Scientist: The target is carbonic anhydrase: MQIGCSDSRVPANQLIQLGPGEVFVHRNIANVVSHTDLNCLSVVQYAVEVLKVEHIIVCGHYNCGGVSASLHNHQYGLIDTWLMNIKDVYRRHKAEFESITDNNARERKLVELNVHNSVNNVCHTTIVQNAWKRGQQLAVHGWAYDLETG

The starting minibinder is: QRRRARQKLAFYYITPDGRRERAKSAEEAAEEIRKSGNPRINVYFAYVPSDDDDDDDDDEEDEEEMREYLELLDEARRRQ

This is the structural model for those sequences.
Amino acid sequence: MQIGCSDSRVPANQLIQLGPGEVFVHRNIANVVSHTDLNCLSVVQYAVEVLKVEHIIVCGHYNCGGVSASLHNHQYGLIDTWLMNIKDVYRRHKAEFESITDNNARERKLVELNVHNSVNNVCHTTIVQNAWKRGQQLAVHGWAYDLETG
Amino acid sequence: QRRRARQKLAFYYITPDGRRERAKSAEEAAEEIRKSGNPRINVYFAYVPSDDDDDDDDDEEDEEEMREYLELLDEARRRQ
């Protein structure tokens, strides 16, 4: 299963050679896993309990518009509520940003921390916790990649 | 009484022939990413099930290990 960004058109299996039918995909803005997002969590439950996938992959990418927007206080409208999930990640790690003055470096760091936050949220679901308790072979991965070379 | 499954944070890198390998440590993963010169995948980690009682999950320990990993990656990228 892949949890990826709607902004990215490149599937993770093209970046790492995976077999046919091994990837079950969910996409949203900035690859966020929210505990109240039943759309995403229903896909996770189906992948784990019905399809019995061995891999869940949270795929983030650098130069993500949602992550970039979350470092500003500008209002965009309805999406502002969704971006609060990413702003919460920034706030929890605010001390780690105090020494980073370059805006590109700050955005790249938040991309990476946001991927880890989404992976953590998947792992802490009772879906994944119960799968591991029953001995199911399941790995939850976090990736951050560039859309282009370099 | 256990509230969480046993799990372990693992770090990975991509070999020159394109295969996924599990690193022995965050330091090895960051160094192998630096050596590859391939910027496509800059962060690669996973949580995997563990049979080892000493690998029982502590969120604070995992957050600290992740912080160290990301710092090592930043240092490795600056050295290129």

Colleague: All structures and binding effects here are computed, not measured, and may be mistaken.

Scientist: Take the binder edits Ala46→Leu, Met66→Phe and Arg77→Glu. On the target, Ala46 touches His141, Met66 touches His116, and Arg77 salt-bridges Glu112 near Arg108. Is weaker binding predicted than for the starting design?

Colleague: Yes, it is predicted to be far weaker, with no reliable pose. Added bulk or placing an acid near target Glu112 could be responsible.

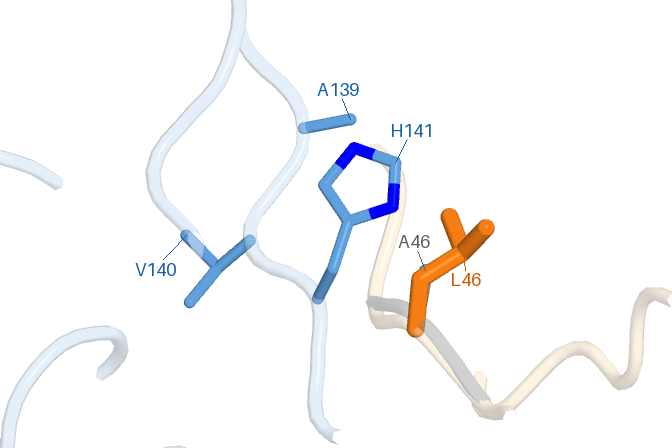
Ala46→Leu beside target Ala139, Val140 and His141, with the old side chain gray, the new orange and the target blue. Only one of the repeated predictions is pictured each time, with dashes for its possible hydrogen bonds; the description keeps to bonds found in a majority of the models.

Scientist: Arg3→Ile alters a loop residue grazing target Lys133. Phe45→Ile alters a third-strand residue nestled against target Val115, His116, Val119 and Gly142. Do they make the binder less effective?

Colleague: Yes, predicted to be far less effective, with no dependable pose. Isoleucine may fill the ring's space poorly, though neither edit is isolated.

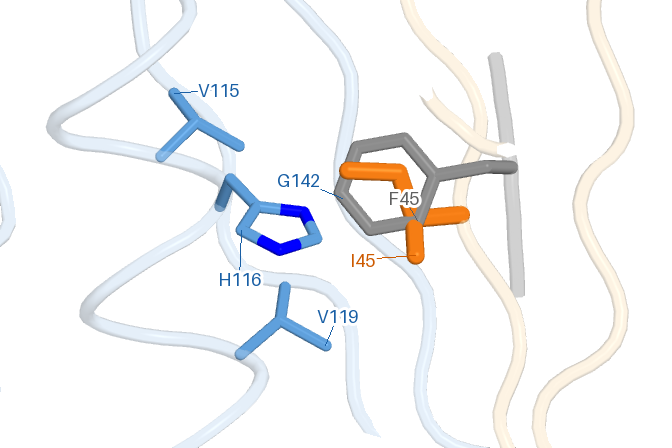
Phe45→Ile with target Val115, His116, Val119 and Gly142.

Scientist: Ala5 sits in a loop against target Gln129, Trp132 and Lys133; Leu70, on the second helix, meets target Glu112 and Leu113. Ala5→Ser with Leu70→Met would impair recognition. True?

Colleague: Not true; predicted recognition stays about steady, and the incumbent remains. Ser5 makes no lasting contact and Met70 keeps only Glu112, so the lost contacts seem dispensable.

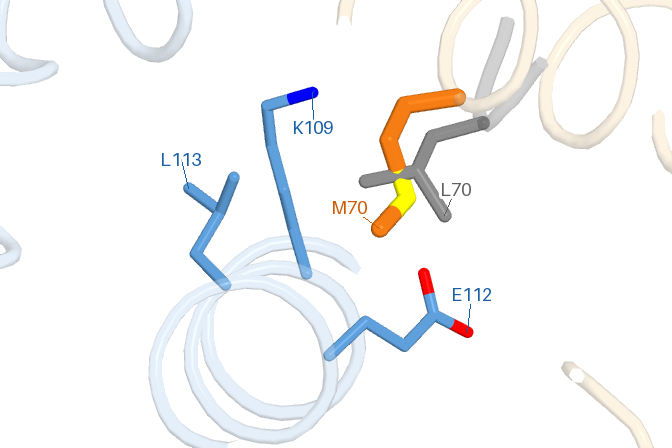
Leu70→Met with target Lys109, Glu112 and Leu113.

Scientist: Next are Ala5→Tyr, in that loop, and Tyr47→Asp. Tyr47 hydrogen-bonds to target His116, covers Val119 and Cys123, and pairs backbones with Val140. Does this variant hold on as well?

Colleague: No, it is expected to hold far less well, and its placement is uncertain. Aspartate probably suits that nonpolar patch badly, although Tyr5 could also interfere.

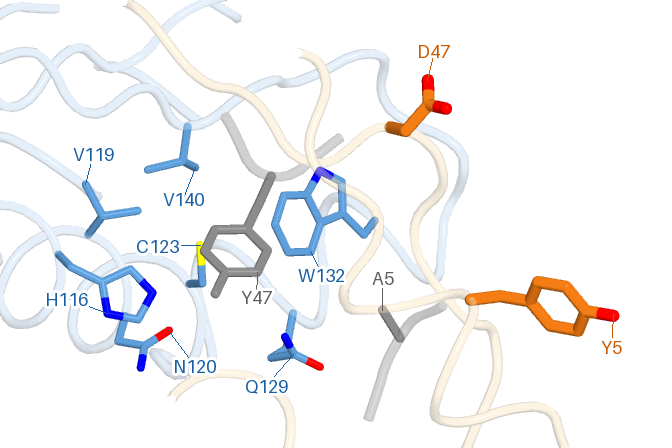
Tyr47→Asp and Ala5→Tyr on the earlier pose, with target His116, Val119, Cys123, Gln129 and Trp132.

Scientist: Consider Arg3→Asn and Met66→Ile, where the old residues skim target Lys133 and touch His116, respectively. Would weaker binding be expected?

Colleague: No, better binding is expected, making this the incumbent. Both positions keep their contacts and binder Arg4 loses its hydrogen bond to target His124, so the contacts leave the gain unexplained.

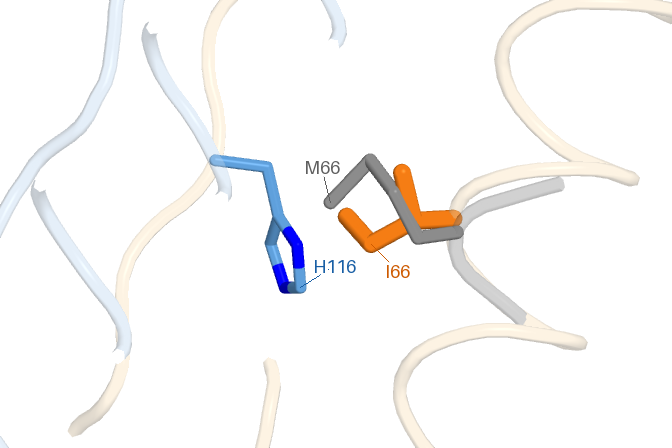
Met66→Ile beside target His116.

Scientist: Now Asn42→Pro, Val43→Phe and Glu71→Arg. Asn42 touches target Tyr62, Val43 touches Glu112, and both pair backbones with Ala144. Glu71 has no steady partner. Is the binder less effective?

Colleague: No, more effective in the predictions, and all three edits carry forward. Pro42 gives up its backbone bond, while Phe43 additionally reaches target Val115 and Trp143. Arg71 finds no steady partner. Broader nonpolar burial may help, but the credit can't be divided.

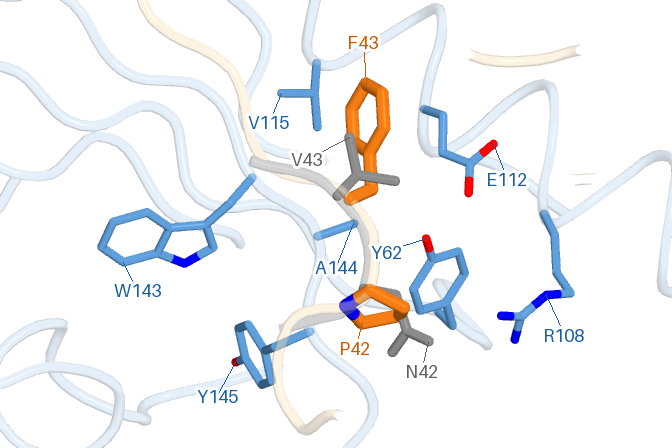
Val43→Phe and Asn42→Pro with target Tyr62, Glu112, Val115, Trp143 and Ala144.

Scientist: Ala5→Leu, beside target Gln129 and Trp132, plus Phe45→Asn, at the Val115 and Val119 patch, would impair recognition. True?

Colleague: True, predicted recognition is severely impaired. Leu5 only brushes Gln129. Asn45 keeps its backbone bond to target Gly142 but loses all the ring's packing, suggesting strand pairing alone is insufficient.

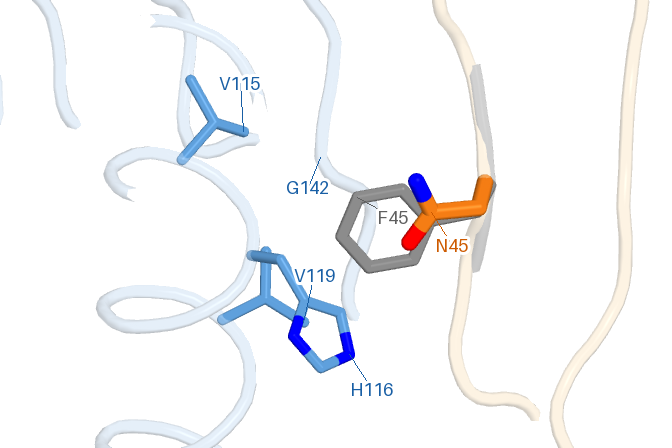
Phe45→Asn with target Val115, His116, Val119 and Gly142.

Scientist: What about Arg40→Glu, Ile41→Arg and Tyr44→Met? Arg40 pairs backbones with target Asp146, Ile41 touches Leu15 and Trp143, and Tyr44 lies against Trp143 and hydrogen-bonds to His141. Does the variant hold on as well?

Colleague: No, the modelled hold is weaker. Glu40 moves to target Thr149 and Gly150, Arg41 disengages, and Met44 keeps only Trp143. Reduced nonpolar coverage there is a plausible cause.

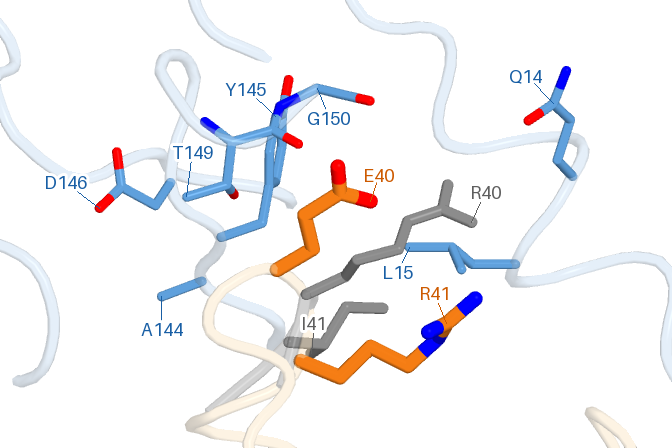
Arg40→Glu and Ile41→Arg with target Leu15, Asp146, Thr149 and Gly150.

Scientist: Take Ala5→Leu with Asp59→Thr and Arg77→Glu. Ala5 meets target Gln129 and Trp132, Asp59 hydrogen-bonds to His124, and Arg77 bonds to Tyr62 and Glu112. Is weaker binding predicted?

Colleague: No, comparable binding is predicted, so the incumbent stays. Leu5 touches target Trp132 and Gly135, Thr59 keeps the hydrogen bond, and Glu77 disengages. The salt bridge appears optional, and Asn45 now looks the likelier cause of the earlier drop with Leu5.

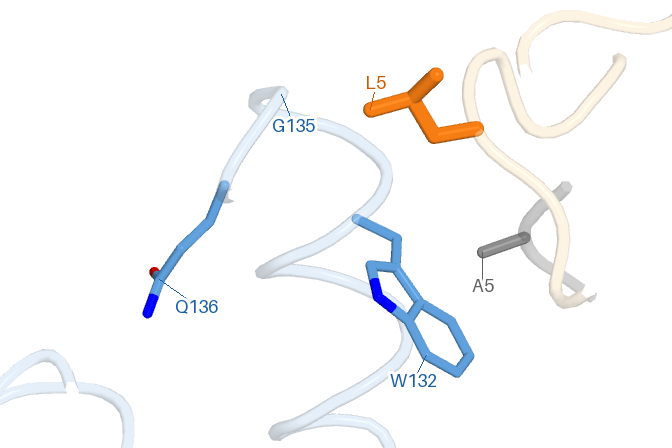
Ala5→Leu with target Trp132, Gly135 and Gln136, the old binder laid onto the new pose.

Scientist: Tyr44→Phe removes the hydroxyl from a ring bonded to target His141, and Phe45→Tyr adds one to the ring against Val115 and His116. Is the binder less effective?

Colleague: Yes, computed to be far less effective. Phe44 loses His141 but touches target Ile16 and Trp143. Tyr45 loses Val115 and hydrogen-bonds to His116, while binder Tyr47 loses that bond. Hydroxyl placement seems important, at one position or both.

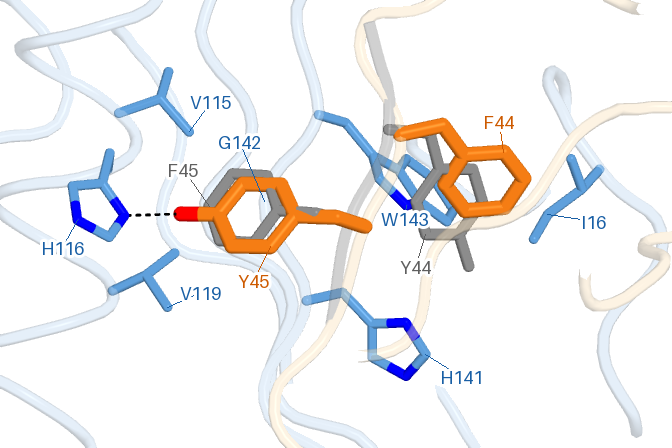
Phe45→Tyr and Tyr44→Phe with target Ile16, Val115, His116, His141 and Trp143.

Scientist: Arg40 engages target Asp146, Tyr44 engages His141 and Trp143, and Leu70 meets Glu112 and Leu113. Arg40→Glu, Tyr44→Ser and Leu70→Ile would impair recognition. True?

Colleague: True, recognition is predicted to suffer. Ile70 keeps both partners, but Glu40 trades Asp146 for Thr149, and Ser44 merely skims target Gly142. Serine is probably too small to replace the ring.

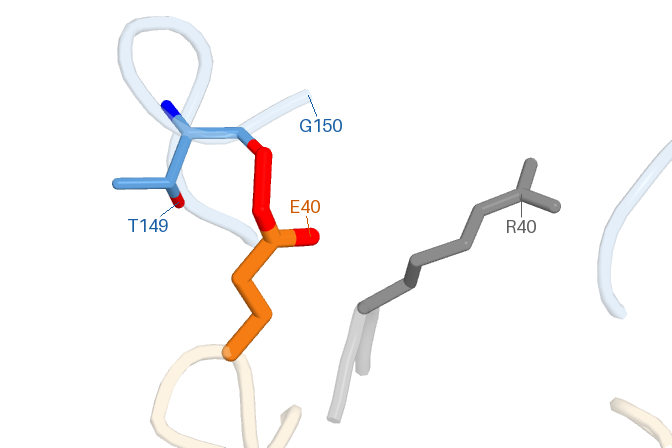
Arg40→Glu with target Thr149 and Gly150, the old binder laid onto the new pose.

Scientist: Pair Leu70→Ile, at that helix site, with Phe43→Leu, whose ring touches target Glu112, Val115, Trp143 and Ala144. Does the variant hold on as well?

Colleague: Yes, about as well in the model, leaving the incumbent in place. Leu43 loses only Trp143, and Ile70 preserves its contacts. A sizeable aliphatic side chain apparently can serve at 43.

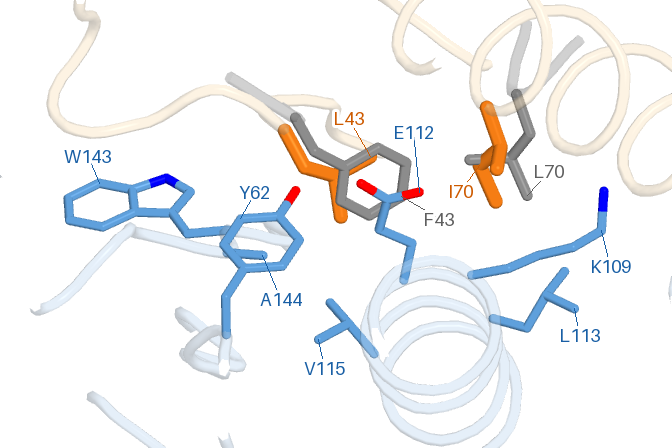
Phe43→Leu and Leu70→Ile with target Glu112, Leu113, Val115, Trp143 and Ala144.

Scientist: Gln7, on the first strand, hydrogen-bonds to target Gln129 and touches Trp132; Ile66 meets His116. Would weaker binding be expected with Gln7→Asp and Ile66→Leu?

Colleague: Yes, much weaker binding is expected. Asp7 keeps Trp132 but loses the hydrogen bond, and Leu66 still meets His116. These small contact changes hardly explain the drop.

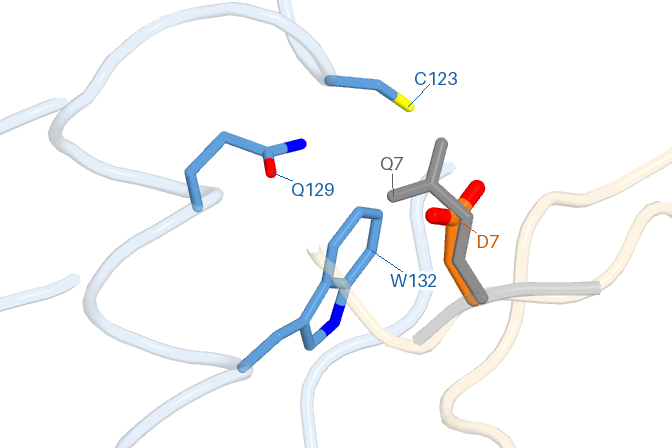
Gln7→Asp with target Cys123, Gln129 and Trp132.

Scientist: Does Phe43→Leu, beside target Val115 and Trp143, make the binder less effective when combined with Pro49→Leu, replacing a residue against Trp132?

Colleague: Yes, far less effective by prediction. The pose shifts, and neither leucine keeps a steady contact. Since Leu43 is tolerated with Ile70, suspicion falls on losing proline, whose rigidity may shape the strand's end.

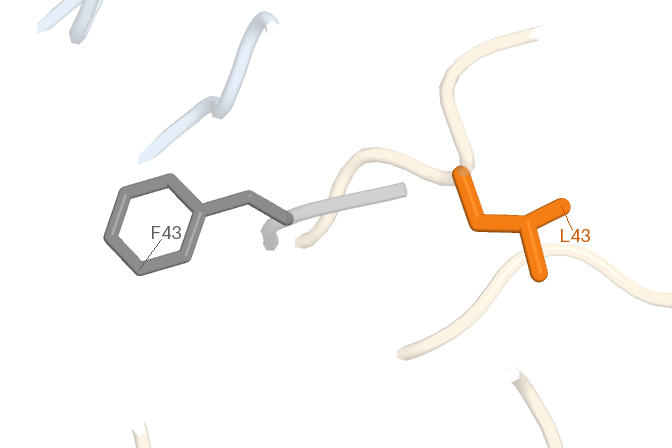
Phe43→Leu, with the old binder laid onto the new pose and no target residue close enough to draw.

Scientist: Arg40→Asp, at the backbone link to target Asp146, and Phe45→Lys, at the Val115 and Val119 patch, would impair recognition. True?

Colleague: True, heavy impairment is predicted, with no trustworthy pose. Burying lysine among valines is probably costly, and Asp40 might repel Asp146.

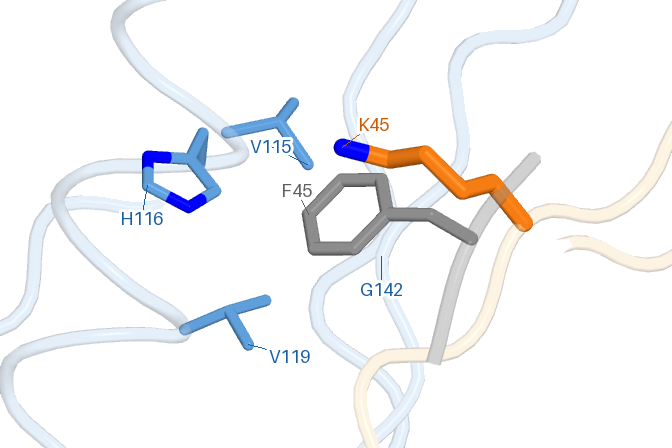
Phe45→Lys on the earlier pose, with target Val115, His116, Val119 and Gly142.

Scientist: With Tyr44→Leu, replacing the ring against target His141 and Trp143, and Ile66→Val, beside His116, does the variant hold on as well?

Colleague: No, it is expected to hold far less well. Val66 retains His116, but Leu44 keeps only Trp143, and binder Arg40 loses its bond to target Asp146. Tyrosine's combination of ring and hydroxyl may be hard to replace.

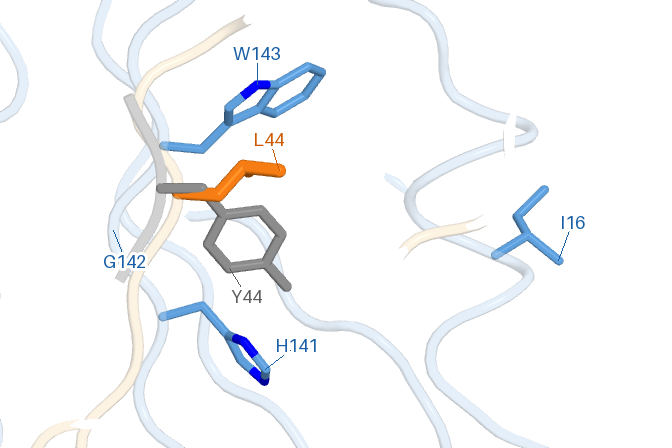
Tyr44→Leu with target Ile16, His141, Gly142 and Trp143.

Scientist: Gln1→Ser changes a terminal residue with no steady partner, and Leu70→Ile changes the one against target Glu112 and Leu113. Is weaker binding predicted?

Colleague: No, better binding is predicted, and this becomes the incumbent. Ser1 stays free, Ile70 adds target Lys109, and binder Glu63 and Arg67 gain contact with target His93. The helix may sit more snugly, though Ile70 brings no overall gain in its other combinations.

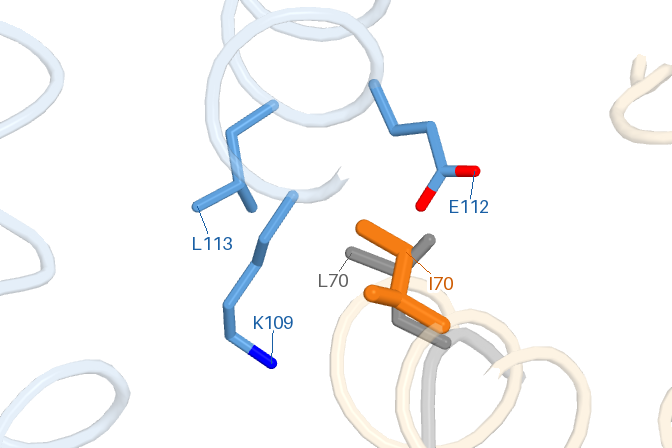
Leu70→Ile with target Lys109, Glu112 and Leu113.

Scientist: Which design is best overall?

Colleague: That one, with a confidently modelled interface and far better predicted binding than the start. It carries Gln1→Ser, Arg3→Asn, Asn42→Pro, Val43→Phe, Met66→Ile, Leu70→Ile and Glu71→Arg: SRNRARQKLAFYYITPDGRRERAKSAEEAAEEIRKSGNPRIPFYFAYVPSDDDDDDDDDEEDEEEIREYIRLLDEARRRQ

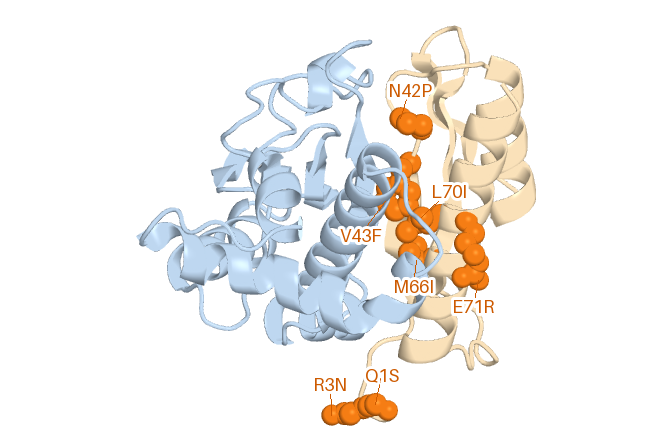
The final complex, with the target pale blue, the binder pale orange and side chains differing from the start as orange spheres.

Scientist: What does this target want from a binder?

Colleague: The predictions favor a strand pairing with target Val140, Gly142 and Ala144 and carrying large, mostly nonpolar side chains. That means phenylalanine or perhaps leucine at binder position 43, Tyr44 against target His141 and Trp143, Phe45 against Val115 and Val119, and Tyr47 over Cys123. Binder Ile41 and Pro49 extend the coverage to target Leu15 and Trp132. On the helix, they favor Ile66 against target His116 and Ile70 against Leu113, while binder positions 5, 59 and 77 look more forgiving.

Although the edits always come in combinations, the predictions argue against replacing Tyr44, Phe45 or Pro49, putting acids at 7, 40 or 47, and introducing charge where the binder covers nonpolar target surface.